A cysteine, sitting on a helix at one edge of the binding site, was the most distinctive residue on this surface. It belonged to our target, a response regulatory domain-containing protein from unclassified Candidatus Omnitrophota.

The target sequence was: MKAKILIIDDSADFRAQVKEYFKMHDLDVETFEAGTAEMGVAKASCVRPDIVLMDIHLPHGNGLEATKYIKEENPDCDVIVLTMLDVEVFRQAAQNAAVTDFIGKSEIYERLLPSVERCLRTVKNKK

The starting design, a 64-residue minibinder, was: SNALFDYLDESAREIGEEFPDQAERLAEFLAELKKEAIEEGPEEIEKNAERKVETFRELLRRNQ

Backbone model:
């Protein structure tokens, strides 16, 4: 069955770019979307995605809290944080969120697909 | 359906009373949920809406 990826970002254009990027690379995934952290957490509870792409710069500044909730409810879910912030500074500040990877939005075309593919290999072993 | 939006309105009232300082987050969540409910099928809408509302309520409790 297709792996499920939930994209949590307040920019519809960015979410569309990510979906097109996955499509262009023939990634066999089903995608879901949310525009706020709160809807992202709620949708993760229903969809139970294999991978979450979490923008940390969401309205209300709550992406790390959402990540913690998602991982607590579903430890097998891989959360990849996407950030506009300096990745090194953010990584230091976010150490307790149990994220799978941190990727700067300027690095997406270089780093996102390899990170997702690593997570997908793990999903196959859990199924 | 009319029943789903009645449920969402009652949930909004209950959550607004429990978390009066979270009105903006509540409004944004409900707007997004109602938009999603229009786009999904009827049976999935009702089932998923209840779970999503309860998850949202739990998230707010954790921040108190």
């Amino acid at each position: 069955m297709k792996a499920k990826i939930l994209i949590i970002d307040d920019s519809a254009d960015f979410r569309a770019q990510v979906k097109e990027y996955f499509k262009m690379h023939d990634l066999d995934v089903e995608t879901f979307e949310a525009g706020t952290a709160e809807m992202g957490v709620a949708k993760a509870s229903c969809v139970r995605p294999d991978i979450v792409l979490m923008d940390i710069h969401l309205p209300h500044g709550n992406g790390l809290e959402a990540t913690k909730y998602i991982k607590e409810e579903n430890p097998d879910c891989d959360v990849i944080v996407l950030t506009m912030l300096d990745v090194e500074v953010f990584r230091q500040a976010a150490q307790n969120a149990a994220v799978t990877d941190f990727i700067g939005k300027s690095e997406i075309y270089e780093r996102l697909l390899p990170s997702v593919e690593r997570c997908l290999r793990t999903v196959k072993n859990k199924k | 359906s009319n029943a789903l939006f009645d449920y969402l309105d009652e949930s909004a009232r209950e959550i607004g009373e429990e978390f009066p300082d979270q009105a903006e987050r509540l409004a944004e969540f409900l707007a997004e949920l109602k938009k999603e409910a229009i786009e999904e099928g009827p049976e999935e809408i009702e089932k998923n809406a209840e779970r999503k509302v309860e998850t949202f309520r739990e998230l707010l409790r954790r921040n108190q």

Bear in mind that every structure and every change in binding here was computed, not measured.

The binder's second helix ran past the target's His60, Gly35, Thr36, Glu38, Met39 and Lys43. Its third helix lay against that cysteine, Cys46, and the target's Ser45, Ala42, Val41, Glu38 and Tyr69. A script chose the mutations, making each variant from the best design so far, which I'll call the reference.

## Lysine 52

We began on the binder's third helix, with lysine 52 to tyrosine. The lysine had rested against the target's Ala42 and Cys46. For predicted binding, the mutation was highly beneficial, and this variant became the reference. Tyr52 kept those partners and also reached the target's Met39 and Lys43. A broad ring probably covered this largely nonpolar patch better than a thin, charged chain.

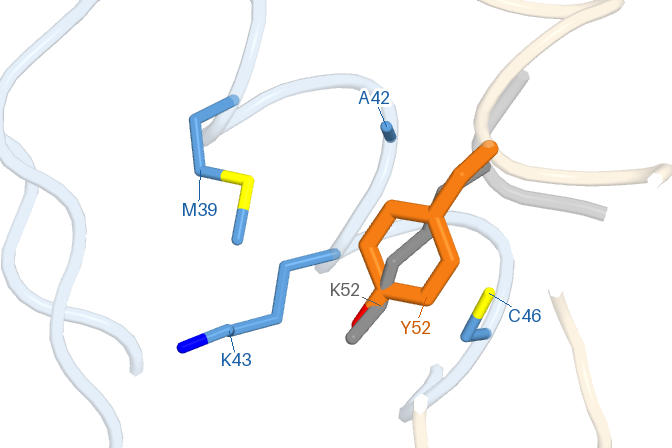
Lysine 52 to tyrosine, with the old side chain in gray, the new in orange, and target Met39, Ala42, Lys43 and Cys46 in blue. Here and below, any dashes link polar atoms that lie close in one sampled model; the text counts only contacts that most of the models share.

## Threonine 55

Threonine 55 to valine changed a side chain facing the target's Val41, Ala42 and Tyr69. Modeling suggested that the binder roughly retained its affinity, and the reference stood. Valine, similar in shape, met the same neighbors. Elsewhere, binder Arg51 traded contact with target Ser45 for a salt bridge to target Glu73, and binder Tyr52 lost target Met39.

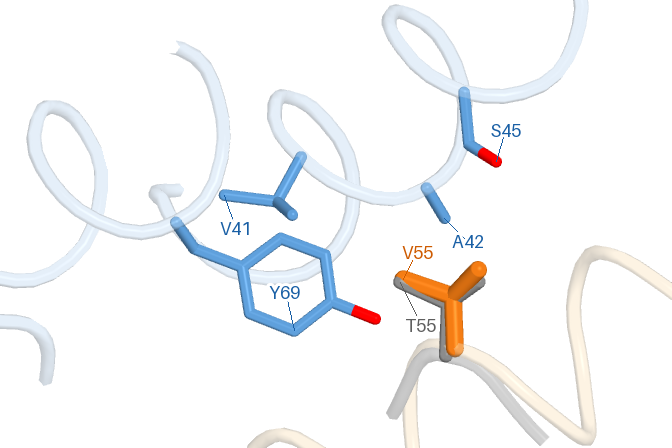
Threonine 55 to valine, beside target Val41, Ala42, Ser45 and Tyr69.

## Arginine 51

Next came arginine 51 to asparagine, where the arginine had lain along the target's Ser45 and Cys46. In terms of predicted binding, this was a step backward, and it was dropped. Asn51 touched only Cys46, presumably being too short to span both.

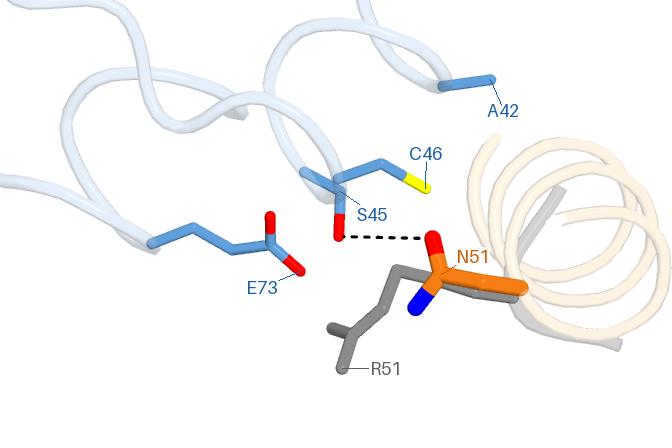
Arginine 51 to asparagine, near target Ala42, Ser45, Cys46 and Glu73.

## Arginine 51 again

Arginine 51 to glutamate reversed the charge over the same target residues, Ser45 and Cys46. With this mutation, the complex was expected to be less stable, so arginine stayed. Yet Glu51 kept Cys46 and hydrogen-bonded to Ser45, while binder Glu28 added packing against target His60. Those contacts did not explain the decline, though both replacements had sacrificed length and positive charge.

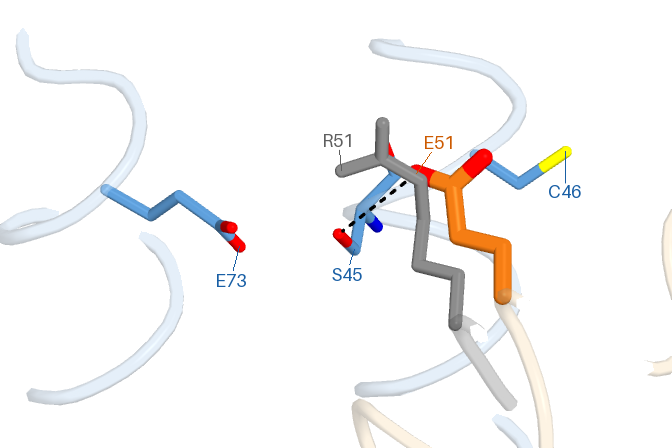
Arginine 51 to glutamate, near target Ser45, Cys46 and Glu73.

## Leucine 59

Leucine 59 to glutamate replaced a side chain nestled against the target's Glu38 and Val41. In the model, it seemed to hurt binding badly and was discarded. The binder could not be placed reliably, so there were no new contacts to read. An acid was probably unwelcome between a nonpolar valine and another acid.

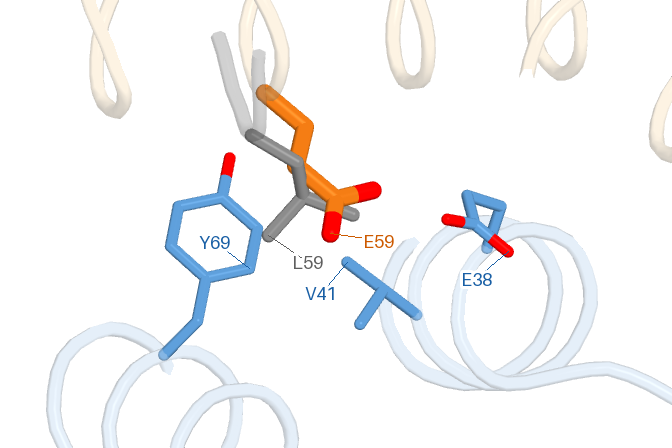
Leucine 59 to glutamate, with target Glu38, Val41 and Tyr69.

## Phenylalanine 56

Phenylalanine 56 to asparagine removed a ring that had leaned on the target's Glu38. This was a predicted loss for binding, and phenylalanine remained. Asn56 only grazed Glu38, although binder Glu28 and Glu32 gained packing against target His60 and Thr36, respectively. Even glutamate has a nonpolar stem, which the ring likely covered better.

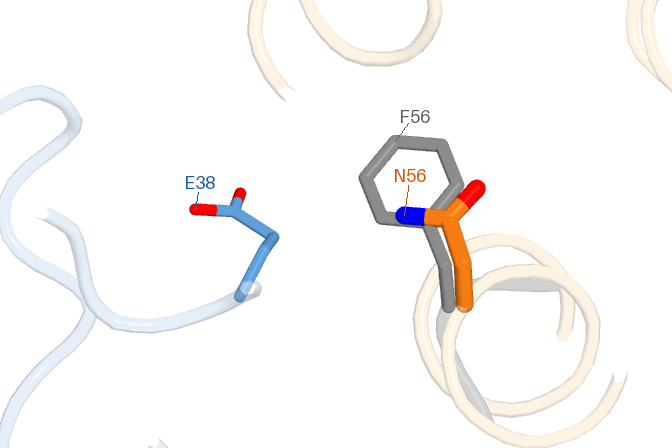
Phenylalanine 56 to asparagine, next to target Glu38.

## Positions 44, 51 and 56

This variant combined glutamate 44 to asparagine, arginine 51 to methionine and phenylalanine 56 to isoleucine. On the target, the glutamate had just brushed Cys46, the arginine had met Ser45 and Cys46, and the phenylalanine Glu38. For computed binding, the combination was severely detrimental and was set aside. No dependable arrangement emerged, and no single mutation could be blamed.

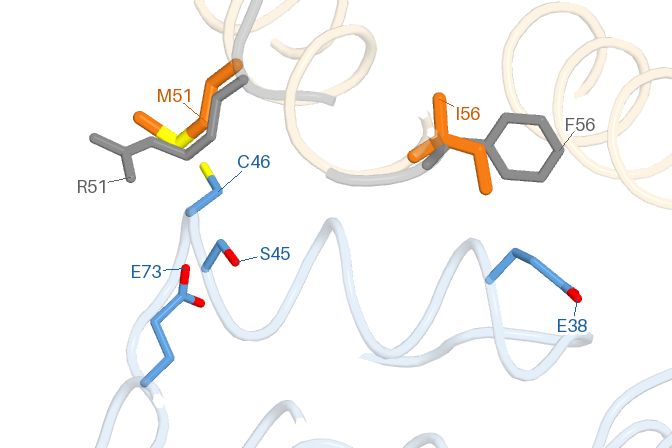
Arginine 51 to methionine and phenylalanine 56 to isoleucine, with target Glu38, Ser45, Cys46 and Glu73.

## Positions 51, 52 and 59

Here arginine 51 to methionine joined tyrosine 52 to aspartate and leucine 59 to phenylalanine. The old side chains had lined the target helix from Glu38 to Cys46. Modeling suggested that the binder lost much of its affinity, leaving the reference unchanged. Its placement was uncertain. Exchanging the tyrosine ring for a small acid was a plausible cause, but was not isolated.

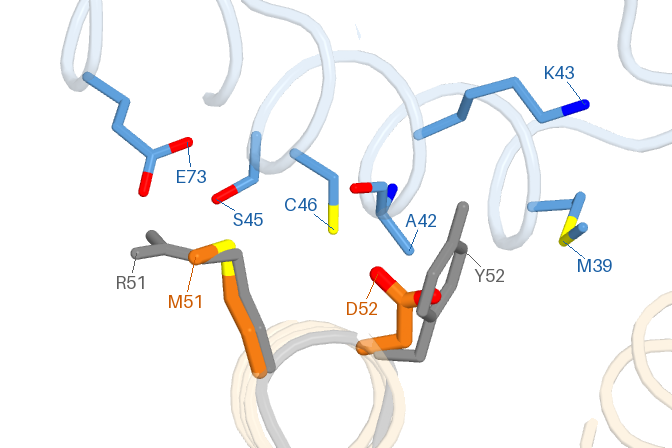
Tyrosine 52 to aspartate and arginine 51 to methionine, overlaid on the earlier pose near target Met39, Ala42, Ser45 and Cys46.

## Asparagine 48

Asparagine 48 to tryptophan enlarged a residue touching the target's Cys46. In terms of predicted binding, it was a long step backward, and asparagine was retained. Trp48 still touched only Cys46, while binder Arg51 gained a hydrogen bond to the backbone of target Ser45, and binder Glu28 settled against target His60. The contacts left so large a loss unexplained.

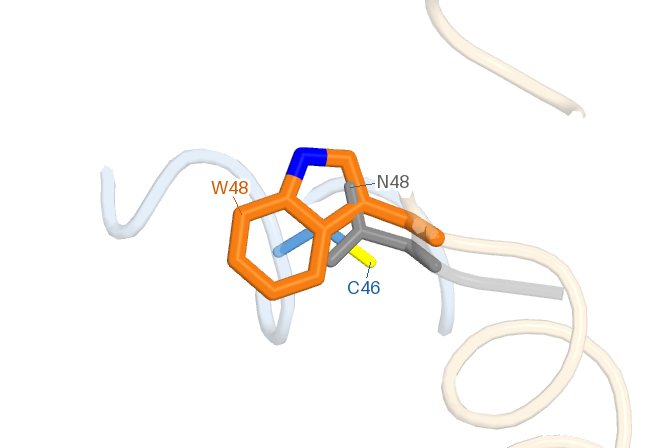
Asparagine 48 to tryptophan, beside target Cys46.

## Positions 55, 59 and 62

Threonine 55 to leucine, leucine 59 to histidine and arginine 62 to asparagine came together. The originals had covered the target's Glu38, Val41, Ala42 and Tyr69, with the arginine forming a salt bridge to its Glu72. With these mutations, the complex was expected to be far less stable, and none was kept. The model offered no trustworthy geometry. Crowding, added polarity or the missing charge could each have contributed.

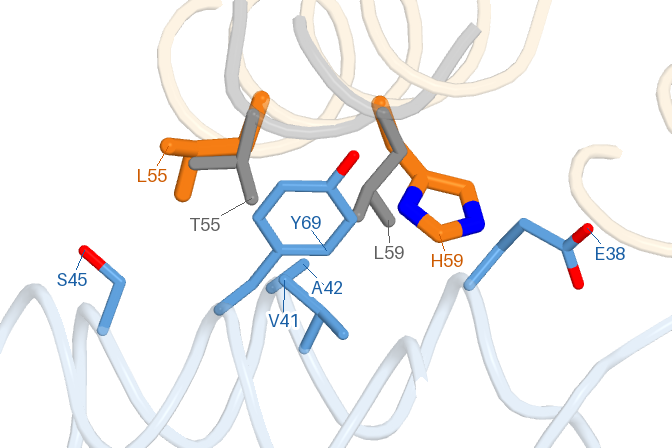
Threonine 55 to leucine and leucine 59 to histidine, with target Glu38, Val41, Ala42 and Tyr69.

## Positions 33, 52 and 59

Leucine 33 to lysine, on the second helix, accompanied tyrosine 52 to histidine and leucine 59 to isoleucine. Binder Leu33 and Tyr52 had shared target Met39, while Leu59 had met target Glu38 and Val41. The set seemed to hurt predicted binding greatly and was abandoned. With no reliable complex to inspect, I could only suspect that Met39 had lost its nonpolar cover.

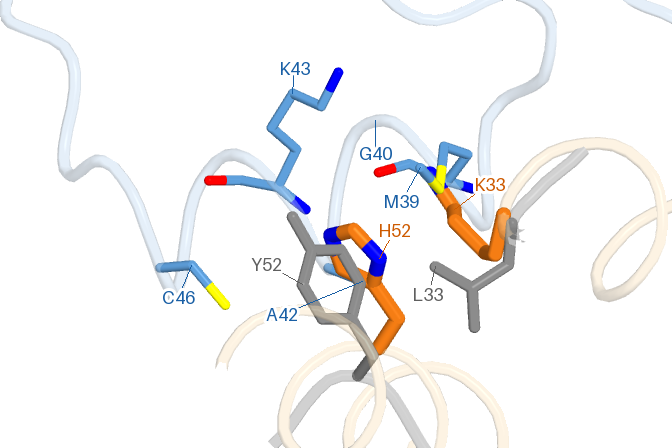
Tyrosine 52 to histidine and leucine 33 to lysine, overlaid on the earlier pose near target Met39, Ala42, Lys43 and Cys46.

## Leucine 59 again

Leucine 59 to phenylalanine then appeared alone, at the position facing the target's Glu38 and Val41. It was a predicted gain for binding, and Phe59 joined Tyr52 in the reference. The ring kept both partners and extended to the target's Glu65, Ala66 and Tyr69, probably helping by bridging neighboring helices. Binder Asn63 also met target Glu65, while binder Glu32 lost its hydrogen bond to the backbone of target Thr36. In hindsight, the earlier combination containing Phe59 had likely suffered from its other mutations.

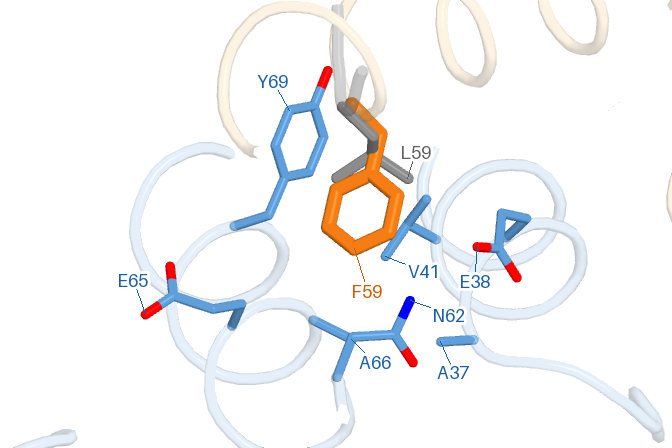
Leucine 59 to phenylalanine, among target Glu38, Val41, Glu65, Ala66 and Tyr69.

## Glutamate 32

Glutamate 32 to serine shortened a second-helix residue that had touched the target's Gly35 and Met39, hydrogen-bonding to the Gly35 backbone and to Thr36. For predicted binding, this was strongly detrimental, so glutamate stayed. The binder's position became uncertain. Serine can form hydrogen bonds too, but probably could not reach that loop.

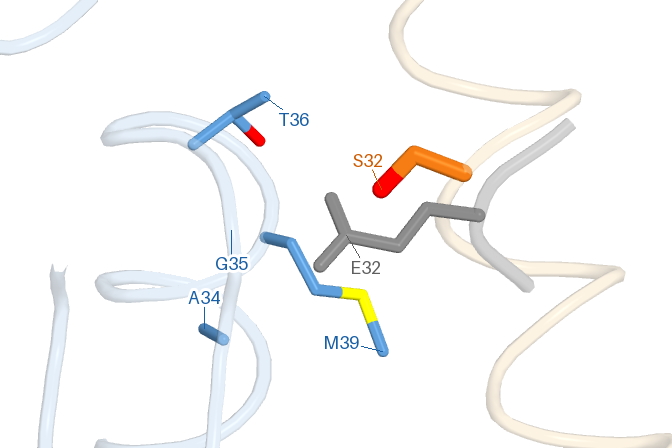
Glutamate 32 to serine, overlaid on the earlier pose near target Ala34, Gly35, Thr36 and Met39.

## Phenylalanine 29

Phenylalanine 29 to leucine altered a side chain lying across the target's Glu38, Met39 and Ala42. Modeling suggested a large loss of affinity, and the reference held. No convincing binding mode was found. Being nonpolar was apparently not enough here without the ring's size or flatness.

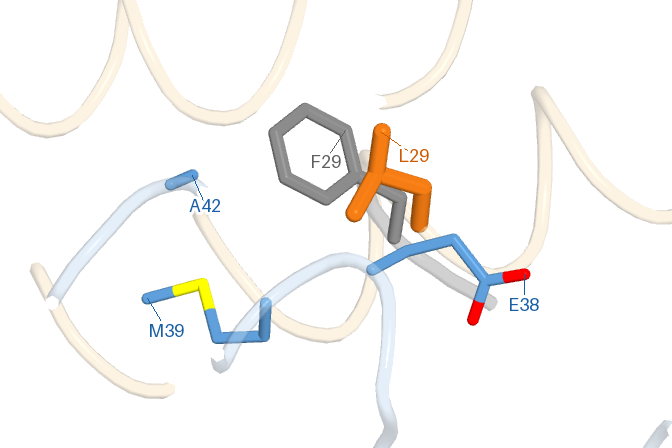
Phenylalanine 29 to leucine, overlaid on the earlier pose near target Glu38, Met39 and Ala42.

## Positions 11, 32 and 55

Serine 11 to alanine came with glutamate 32 to serine and threonine 55 to valine. The serine, on the first helix, had no lasting target contact. The glutamate had held the target's Gly35 and Thr36, and the threonine, beside target Val41, Ala42 and Tyr69, now also hydrogen-bonded to Ser45. In predicted binding, this variant fell far behind the reference and was dropped. It could not be positioned with confidence. Ser32 was the likeliest cause, given its effect alone.

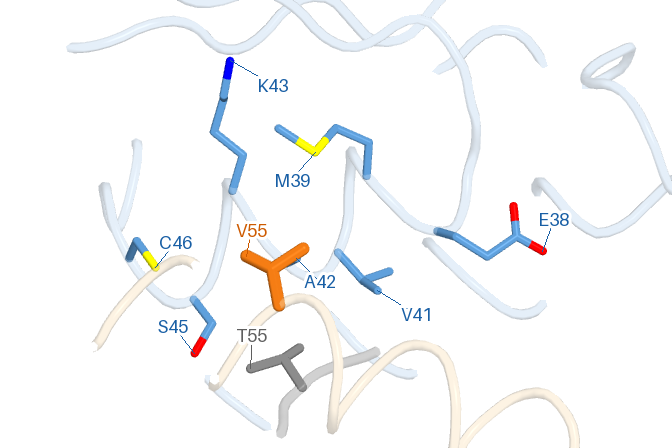
Threonine 55 to valine, overlaid on the earlier pose near target Val41, Ala42 and Ser45.

## Positions 28, 33 and 55

Glutamate 28 to aspartate came with leucine 33 to valine and threonine 55 to valine. On the target, the glutamate had hydrogen-bonded to His60, the leucine had touched Met39, and the threonine had met Val41, Ala42, Ser45 and Tyr69. With all three mutations, the complex was expected to be more stable, and they entered the reference.

Each new residue kept its predecessor's partners, although Val55 could not hydrogen-bond to Ser45. Binder Glu32 regained its bond to the backbone of target Thr36, while binder Glu24 and Phe29 lost target His60 and Ala42, respectively. These shifts did not clearly explain the gain, and no mutation could take sole credit.

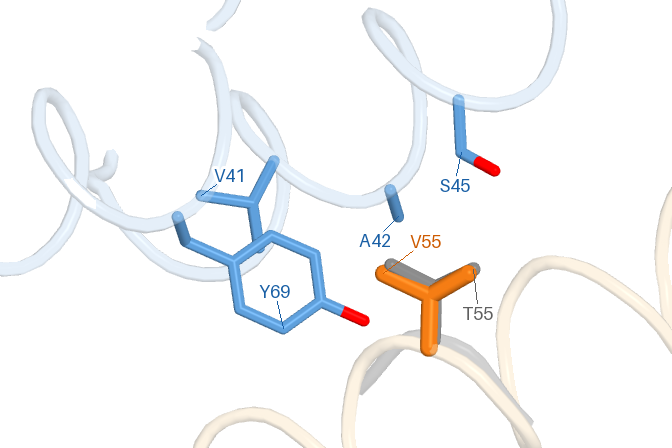
Threonine 55 to valine, among target Val41, Ala42, Ser45 and Tyr69.

## Phenylalanine 29 again

Phenylalanine 29 to leucine returned in this new background, where the ring touched the target's Glu38 and Met39. Again it seemed to hurt modeled binding badly and was not kept. This time the contacts were readable: Leu29 retained Glu38 but lost Met39. Binder Asp28 lost its hydrogen bond to target His60, and binder Glu32 let go of target Gly35, although binder Phe56 picked up target Met39 and Ala42. The ring at 29 may therefore have helped seat the whole second helix.

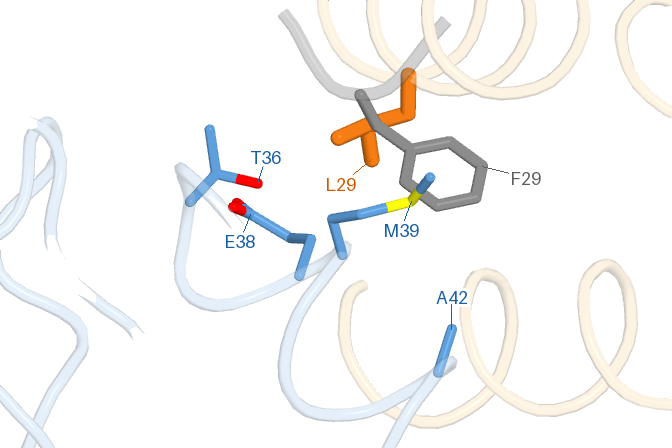
Phenylalanine 29 to leucine, with target Thr36, Glu38, Met39 and Ala42.

## Positions 25, 45 and 51

Arginine 25 to aspartate was combined with isoleucine 45 to valine and arginine 51 to methionine. Binder Arg25 had touched target His60 and formed a salt bridge with target Glu38. The isoleucine had only skimmed target Met39, and Arg51 had engaged target Ser45 and Cys46. Together the mutations were a heavy predicted loss for binding and were discarded. No credible complex emerged. An acid facing Glu38 may have been repelled, but that was not tested alone.

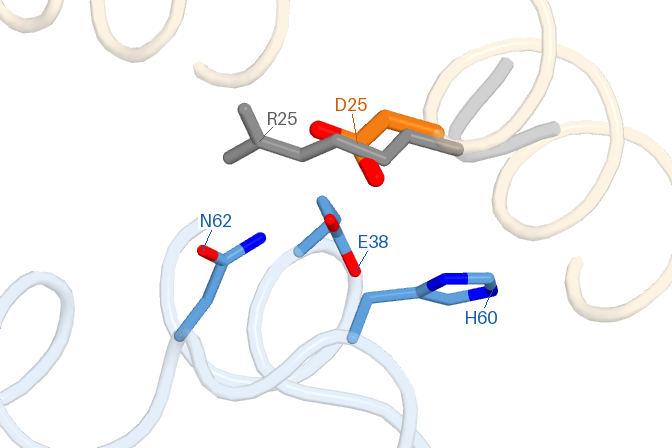
Arginine 25 to aspartate, near target Glu38, His60 and Asn62.

## What the target asked of a binder

The best design overall carried Asp28, Val33, Tyr52, Val55 and Phe59. It was predicted to bind far better than the start, with a confidently modeled interface.

Its sequence was: SNALFDYLDESAREIGEEFPDQAERLADFLAEVKKEAIEEGPEEIEKNAERYVEVFREFLRRNQ

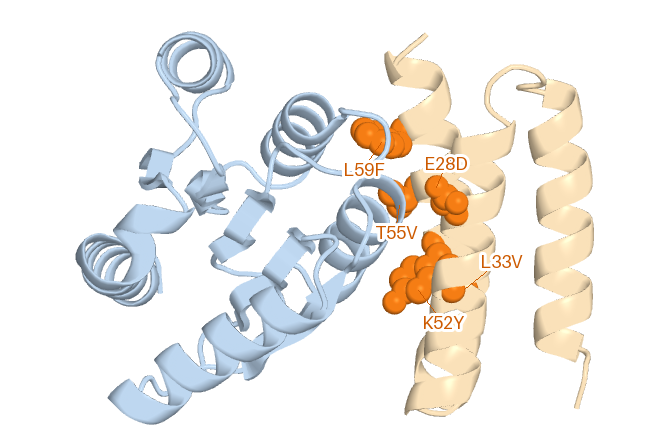
The whole final complex, with the target in pale blue, the binder in pale orange, and side chains differing from the start as orange spheres.

So what should you take away? The predictions favored aromatic rings at the center of the binder's interface: Tyr52 over the target's Met39, Ala42, Lys43 and Cys46, Phe59 between its Val41 and Tyr69, Phe29 on its Glu38 and Met39, and Phe56 on its Glu38. Compact residues fitted alongside, with threonine or valine at binder position 55 and valine at 33 in the best combination.

Around that center, the predictions favored polar side chains with reach, namely binder Glu32 at the target's Gly35 and Thr36 loop, and binder Arg51 at its Ser45 and Cys46. The best design also paired binder Arg25, Asp28, Glu36 and Arg62 with target Glu38, His60, Lys43 and Glu72, respectively, though none of those pairs was tested alone.

The predictions argued against an acid at binder position 59, smaller side chains at 29, 32, 51 or 56, and tryptophan at 48. In these models, a larger residue paid off where it reached more of the target's surface.